The target was a transcriptional regulator, with the sequence: MEKLTIQEEEVMLYIWSIGDCFVKEIVSKFPDPKPPYTTVASIVNNLKRKGYVAAQRFGNTYQYTPLIKQSEYKRTFMGGVVQNYFANSYKEMVSFFAKEQKISADDLKDIINLIEKGKEK

The starting binder was a nanobody, numbered here sequentially along its chain: QVQLVESGGGLVQPGGSLRLSCAASGFTIYDHKMTWVRQAPGKGPEWIATIANDGNSPYDDSTKGRFTISRDNAKNTLYLQMTSLKPEDTALYYCAKRVRGYPPVDDDYEEYRGPGTQVTVSS

Co-folded model of the target and the binder:
Amino acid sequence: MEKLTIQEEEVMLYIWSIGDCFVKEIVSKFPDPKPPYTTVASIVNNLKRKGYVAAQRFGNTYQYTPLIKQSEYKRTFMGGVVQNYFANSYKEMVSFFAKEQKISADDLKDIINLIEKGKEK
Amino acid sequence: QVQLVESGGGLVQPGGSLRLSCAASGFTIYDHKMTWVRQAPGKGPEWIATIANDGNSPYDDSTKGRFTISRDNAKNTLYLQMTSLKPEDTALYYCAKRVRGYPPVDDDYEEYRGPGTQVTVSS
């Protein structure tokens, strides 16, 4: 799975929110002032080249459909972060955010309960 | 049980106007992204416009300013108001209920469309 630039990720997040879509639908999701159509179209073409979307021609434009689920992308992205910044340890990542006060004790209890219920191992 | 039935097509002179209707049943049109698409003989589908409950209605440049997408939620009906019609607008026009999300991994992805209504613009 090829890494996305910041701009590509922003556009891909909109695509995951919309589902199958046209570039003008993506542009409409941006806050004002909206980016130029050609800028967004160029980014979507990069996403297609990287295997994130498929294209089907609809006249003078294309319908784009996600090929990679957002959950799959998150898993890959977070795996790289854990490897590079947390010595390949999810425990170290959780500890870091707990020390940063981003995870409460109640949050951790909920996570422990999830693990102990054994829904999916 | 999802059905979409288009009507309002016909033969019209260049410069004329038509209003297409798409009656929906089996689902609530307000809850979904709806599109108008047209297809001329021997050509692929062409996107016209999209309407959703987020207040945005993007249009393809070829019909922008001439065509207006709208809906009546009480009648569960989608509309396409067409003006300044040209011979190039001759096509089968259909509405579609688009499925939000990812391509289906298990092949349960479904797109629903109607049979379409023919619009013919000729002198």

All structures and outcomes below were computed rather than measured, and real binding may differ.

## Variant 1: position 101

The first mutation changed the binder's glycine 101 to tyrosine, in CDR3. The glycine only grazed target Gly19. Here the mutation kept predicted binding about steady, and the starting design was retained. Tyr101 merely brushed target Lys69, so its ring probably added little.

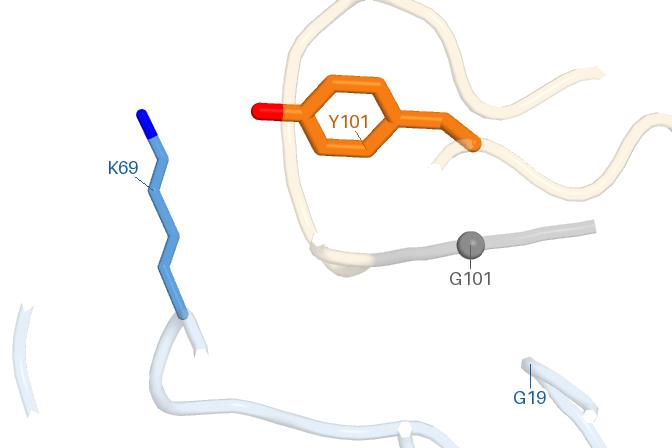
Glycine 101 to tyrosine, with the old residue in gray, the new in orange, and target Gly19 and Lys69 in blue. The close-ups each come from a single predicted structure, whose polar contacts are dashed; only those that persist from model to model count as bonds in the text.

## Variant 2: position 102

Next came tyrosine 102 to leucine, also in CDR3. The tyrosine lay against target Trp16, Pro66, Lys69 and Gln70, hydrogen-bonding to the Gln70 backbone. In predicted binding, this variant was improved, and it became the best design so far.

Leu102 settled on target Ala54 and Ala55 and made a backbone hydrogen bond to Gln56, while binder Tyr109 lost its bond to target Asp20. The smaller, nonpolar side chain may have let the loop sit more comfortably.

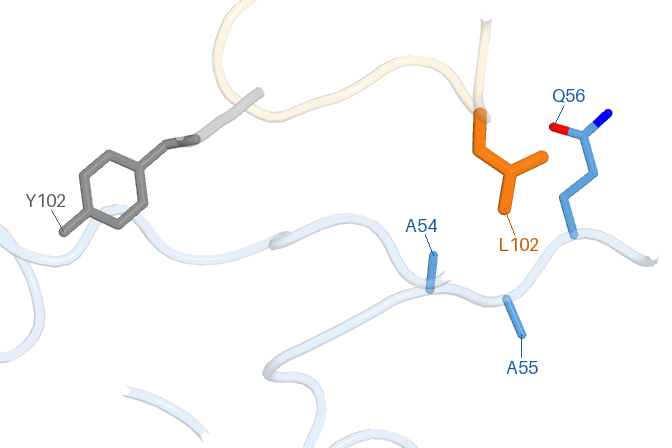
Tyrosine 102 to leucine near target Ala54, Ala55 and Gln56, with the old binder overlaid on the new pose.

## Variant 3: position 101

Glycine 101 to tyrosine was repeated beside Leu102. The glycine now skimmed target Asp20, Gln56 and Gln63. Predicted affinity declined from the best design so far, so glycine stayed. Tyr101 found no lasting contact, suggesting bulk with nothing gained in return.

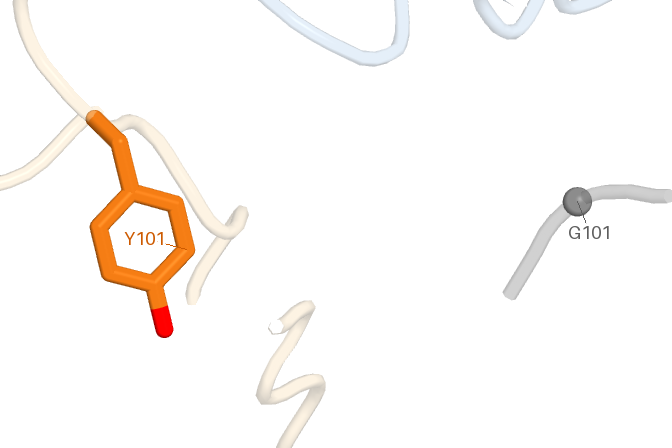
Glycine 101 to tyrosine, with the old binder overlaid on the new pose.

## Variant 4: position 50

Threonine 50 to valine altered a CDR2 residue that rested against target Glu25 and hydrogen-bonded to it. The computed change in binding was a large decrease, and the mutation was dropped. The binder could not be placed reliably. Valine has nearly threonine's shape but lacks its hydroxyl, which pointed to that hydrogen bond as important.

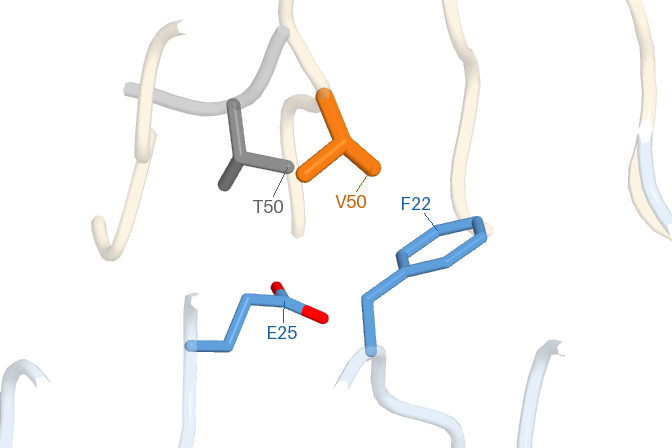
Threonine 50 to valine, with target Phe22 and Glu25.

## Variant 5: positions 56, 58 and 101

This variant combined asparagine 56 to serine and proline 58 to leucine in CDR2 with glycine 101 to tyrosine. Asn56 touched target Ser28 and bonded to its backbone, Pro58 leaned on target Lys24 and Glu25, and Gly101 made only light contacts. The result was predicted to bind about as well as the best design so far, and was not kept.

Leu58 met target Glu25 and Ser28, and Tyr101 met target Ala54, Gln56 and Thr65. However, Ser56 disengaged and binder Thr50 lost its bond to Glu25, so gains and losses may have cancelled.

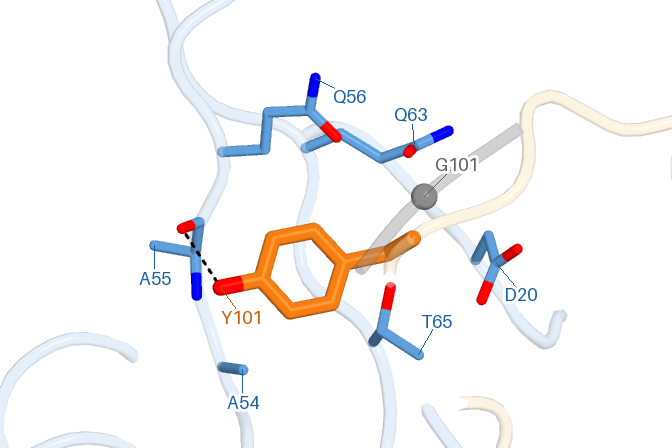
Glycine 101 to tyrosine among target residues including Ala54, Gln56 and Thr65.

## Variant 6: positions 33, 59 and 105

Lysine 33 to aspartate (CDR1) accompanied tyrosine 59 to tryptophan (CDR2) and valine 105 to tryptophan (CDR3). Lys33 formed a salt bridge with target Glu25, bonded to the Asp20 backbone and touched Ile18. The Tyr59 backbone bonded to target Lys24, and Val105 rested on target Leu67 and Lys69.

Here the mutations sharply lowered predicted binding and were discarded. No dependable complex emerged. Repulsion between Asp33 and target Glu25 was a plausible cause, though either tryptophan could have contributed.

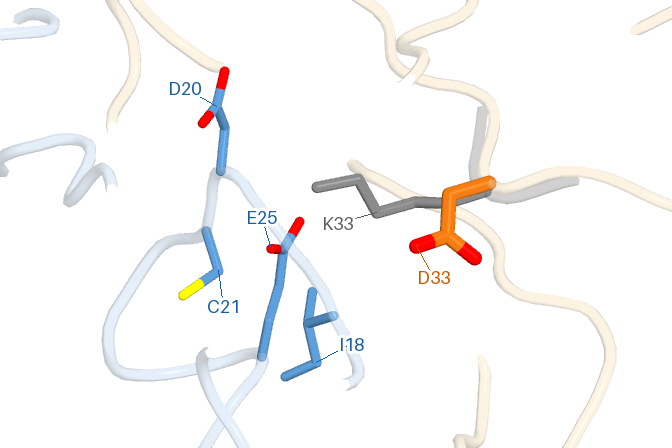
Lysine 33 to aspartate, overlaid on the earlier pose, with target Ile18, Asp20 and Glu25.

## Variant 7: position 33

Lysine 33 to histidine changed only that salt-bridge partner of target Glu25. In modelled binding, the variant was severely impaired, so lysine stayed. Its placement on the target was uncertain. Histidine, shorter and mostly neutral, probably supplied neither the reach nor the charge needed.

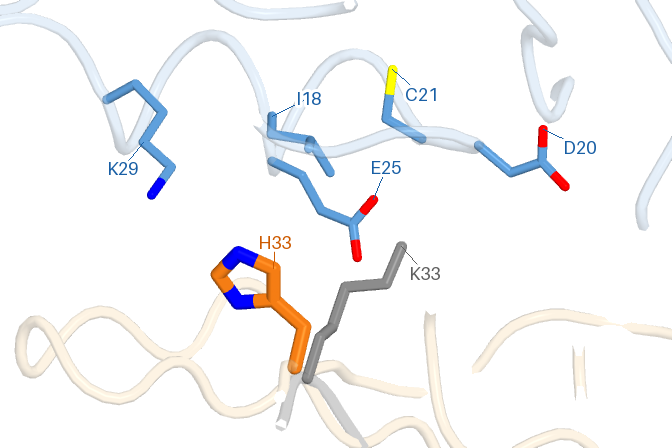
Lysine 33 to histidine, with target Ile18, Asp20, Glu25 and Lys29.

## Variant 8: position 105

Valine 105 to methionine lengthened the CDR3 side chain lying on target Leu67 and Lys69. Predicted affinity showed no real departure from the best design so far, which was retained. Met105 also reached target Ile68, but the extra contact apparently counted for little.

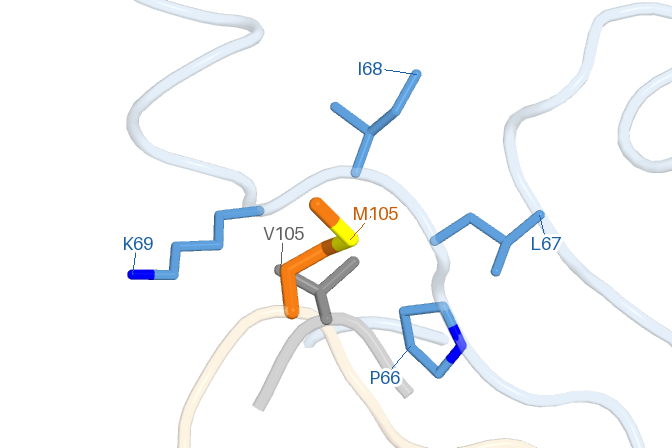
Valine 105 to methionine, with target Pro66 through Lys69.

## Variant 9: position 52

Alanine 52 to phenylalanine enlarged a CDR2 residue that had no consistent target contact. The expected change in binding was an increase, making this the best design so far.

Phe52 packed against target Ile18, Glu25 and Lys29, and the binder shifted. Its Pro58 reached target Ser28, while its Asn56 exchanged packing there for a further hydrogen bond. The ring probably filled unused space, since even charged side chains offer hydrocarbon stems to rest against.

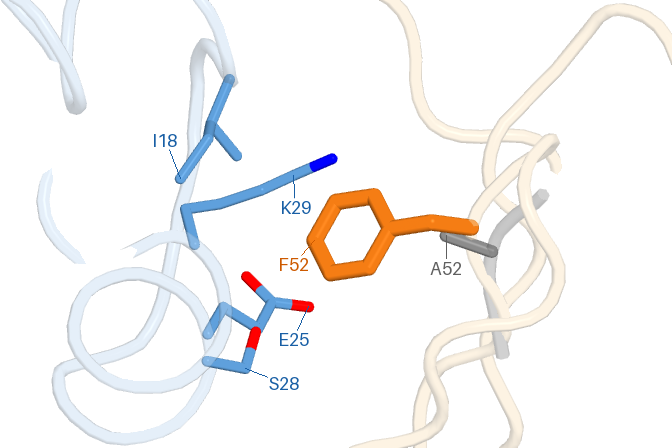
Alanine 52 to phenylalanine, with target Ile18, Glu25, Ser28 and Lys29.

## Variant 10: position 104

Proline 104 to aspartate replaced a CDR3 residue with no stable hold on the target. The mutation was predicted to leave binding about equal to the best design so far, and was set aside. The binder shifted, and Asp104 touched target Ser71 and bonded to its backbone. Losing proline's rigidity may have offset that gain.

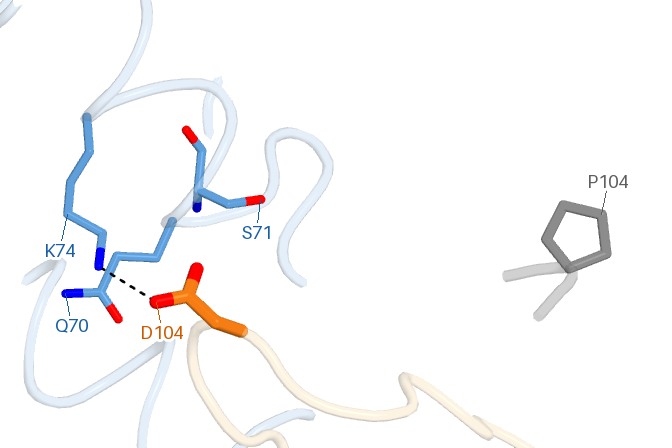
Proline 104 to aspartate near target Gln70, Ser71 and Lys74, with the old binder overlaid on the new pose.

## Variant 11: position 56

Asparagine 56 to serine, now alone, shortened a side chain hydrogen-bonded to target Ser28. Here the mutation held predicted binding roughly level and was not adopted. Ser56 lost contact, while binder Val99 gained packing with target Phe58 and a backbone bond to Gln63. The Ser28 bonds thus seemed dispensable or replaceable.

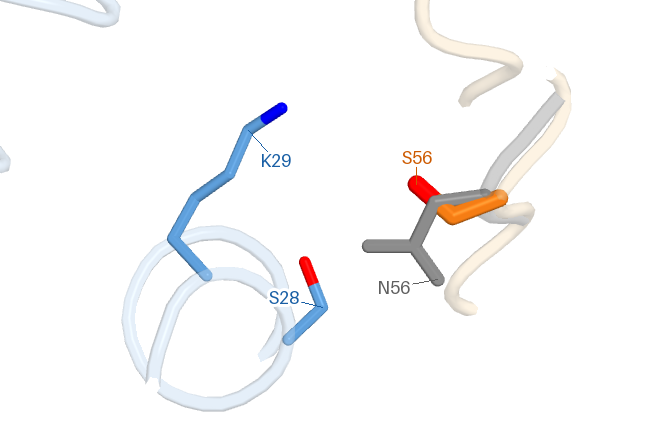
Asparagine 56 to serine, with target Ser28 and Lys29.

## Variant 12: position 102

Leucine 102 to isoleucine moved the branch point of a side chain that by now sat on target Pro66. In computed binding, the variant was essentially unchanged, and leucine stayed. Ile102 only grazed Pro66, suggesting that a snug fit there mattered little.

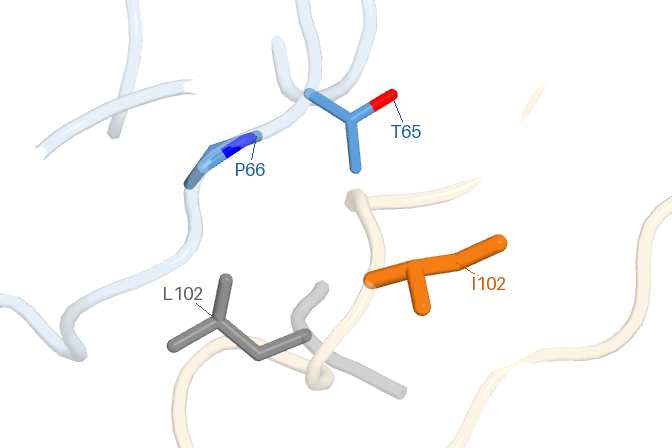
Leucine 102 to isoleucine near target Thr65 and Pro66, with the old binder overlaid on the new pose.

## Variant 13: positions 58, 99 and 104

Proline 58 to valine came with valine 99 to glycine and proline 104 to aspartate. Pro58 lay against target Lys24, Glu25 and Ser28, whereas neither CDR3 residue had a lasting contact. Predicted affinity improved over the best design so far, and all three mutations were carried forward.

Asp104 nestled against target Lys69 and Ser71, bonding to the serine's backbone and side chain. Val58 touched the proline's former partners lightly, and Gly99 brushed target Ile18. Binder Phe52 left Ile18, and binder Asn56 lost its Ser28 bonds. Aspartate alone had not helped, so glycine's flexibility may have positioned it better, but no mutation could be credited individually.

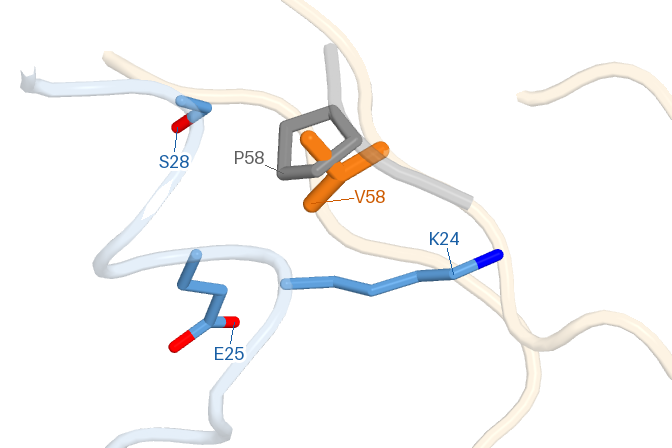
Proline 58 to valine, with target Lys24, Glu25 and Ser28.

## Variant 14: positions 101, 103 and 109

CDR3 received glycine 101 to tyrosine, proline 103 to aspartate and tyrosine 109 to arginine. The old contacts were faint: Gly101 with target Trp16, Pro103 with target Lys69, and Tyr109 with target Gly19, Asp20 and Pro66. The predicted change in binding was negligible, and none was kept.

Tyr101 packed against target Trp16, Gly19 and Pro66 and bonded to Asp20, while Asp103 and Arg109 skimmed target Ser71 and Lys69, respectively. These contacts did not explain the lack of benefit.

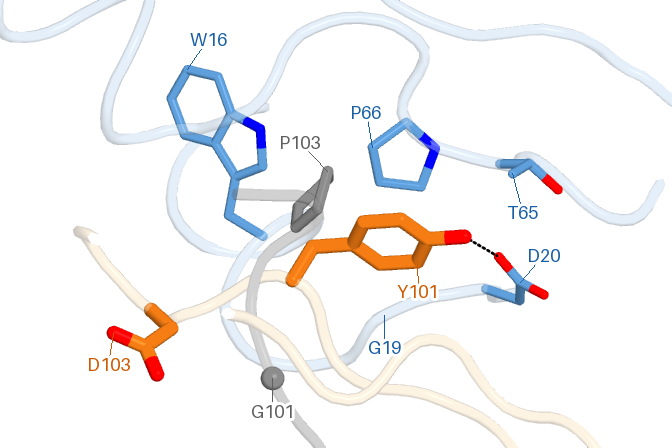
Glycine 101 to tyrosine and proline 103 to aspartate, with target Trp16, Gly19, Asp20 and Pro66 and the old binder overlaid on the new pose.

## Variant 15: positions 50, 98 and 103

Threonine 50 to histidine joined two CDR3 mutations, arginine 98 to leucine and proline 103 to isoleucine. Thr50 hydrogen-bonded to target Glu25 and Arg98 to target Gln63, while Pro103 grazed target Lys69. The variant was expected to bind far more weakly than the best design so far, and was rejected. It yielded no trustworthy arrangement. Crowding at position 50 or loss of the arginine's bond could have been responsible, but the effects were not separable.

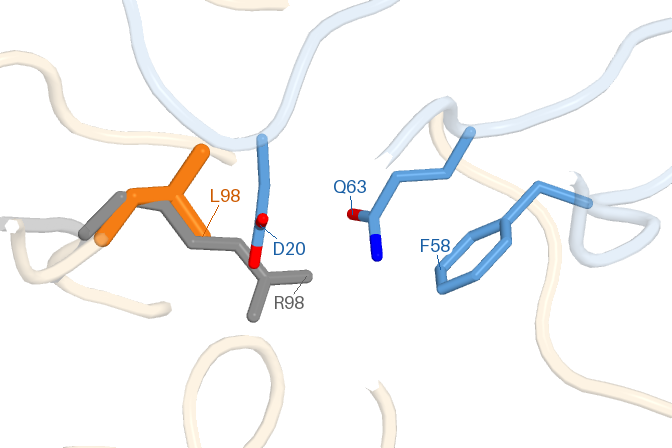
Arginine 98 to leucine, overlaid on the earlier pose, with target Asp20, Phe58 and Gln63.

## Variant 16: position 50

Threonine 50 to asparagine exchanged the polar partner of target Glu25 for another. Here the mutation lowered predicted binding, and threonine stayed. Asn50 still touched and bonded to Glu25, but binder Lys33 lost its packing with target Ile18. A hydrogen bond alone seemed insufficient, perhaps because the longer side chain disturbed its neighbors.

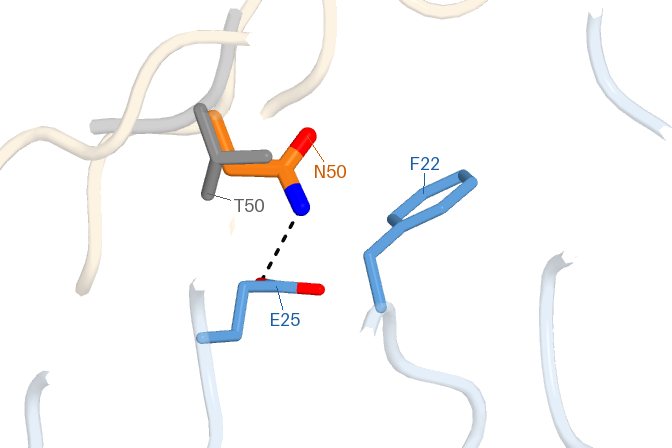
Threonine 50 to asparagine, with target Phe22 and Glu25.

## Variant 17: position 101

Glycine 101 to threonine added a small polar side chain where CDR3 brushed target Trp16. In predicted binding, the variant was about the same, and it was not retained. Thr101 made only glancing contact with target Ser17, probably too little to matter.

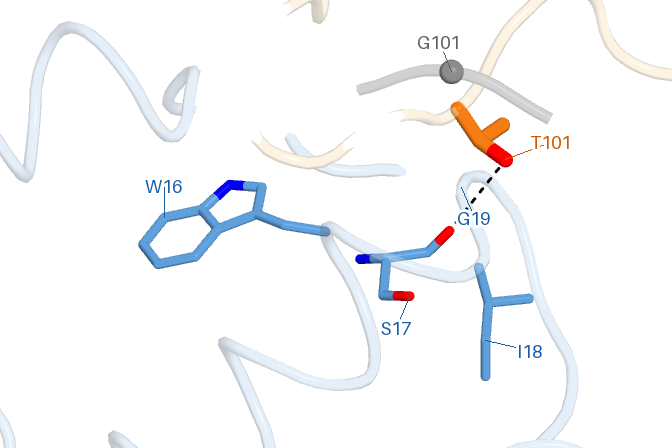
Glycine 101 to threonine, with target Trp16 through Gly19.

## Variant 18: position 50

Threonine 50 to lysine put a positive charge in place of the hydroxyl bonded to target Glu25. Predicted affinity fell far below the best design so far, and the mutation was discarded. No convincing placement was found. Despite its complementary charge, lysine was probably too long for a site where binder Lys33 already paired with Glu25.

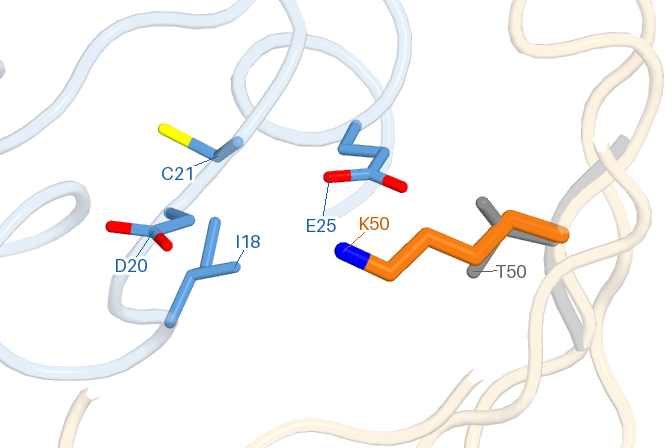
Threonine 50 to lysine, overlaid on the earlier pose, with target Ile18, Asp20 and Glu25.

## The resulting design and its lessons

Variant 13 was the best overall, carrying alanine 52 to phenylalanine, proline 58 to valine, valine 99 to glycine, tyrosine 102 to leucine and proline 104 to aspartate. It was predicted to bind far better than the starting design, with moderate confidence in the modelled interface.

Its sequence was: QVQLVESGGGLVQPGGSLRLSCAASGFTIYDHKMTWVRQAPGKGPEWIATIFNDGNSVYDDSTKGRFTISRDNAKNTLYLQMTSLKPEDTALYYCAKRGRGLPDVDDDYEEYRGPGTQVTVSS

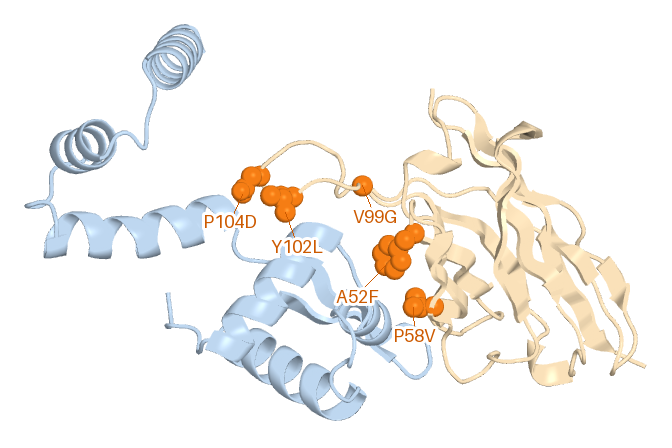
The final complex, with the target pale blue, the binder pale orange and the mutated side chains as orange spheres.

Above all, the predictions favored a close fit around target Glu25: a long, positive lysine at binder position 33, a small, hydroxyl-bearing threonine at 50 and an aromatic ring at 52. The framework, never mutated, supplied further contacts. Its Val37, Pro45 and Trp47 lay against target Phe58, with Trp47 also covering target Phe22 and Lys24, and its Asp61 formed a salt bridge with that lysine.

In CDR3, the predictions preferred an aliphatic residue to tyrosine at 102, where leucine ended up against target Trp16. They favored Asp104 beside target Lys69 and Ser71 when binder Val58 and Gly99 came with it. They argued against removing the positive charge at 33 or replacing Thr50, even with a similar shape or another hydrogen-bond donor. Larger side chains at 101 and 105 brought no predicted gain, even when they added contacts.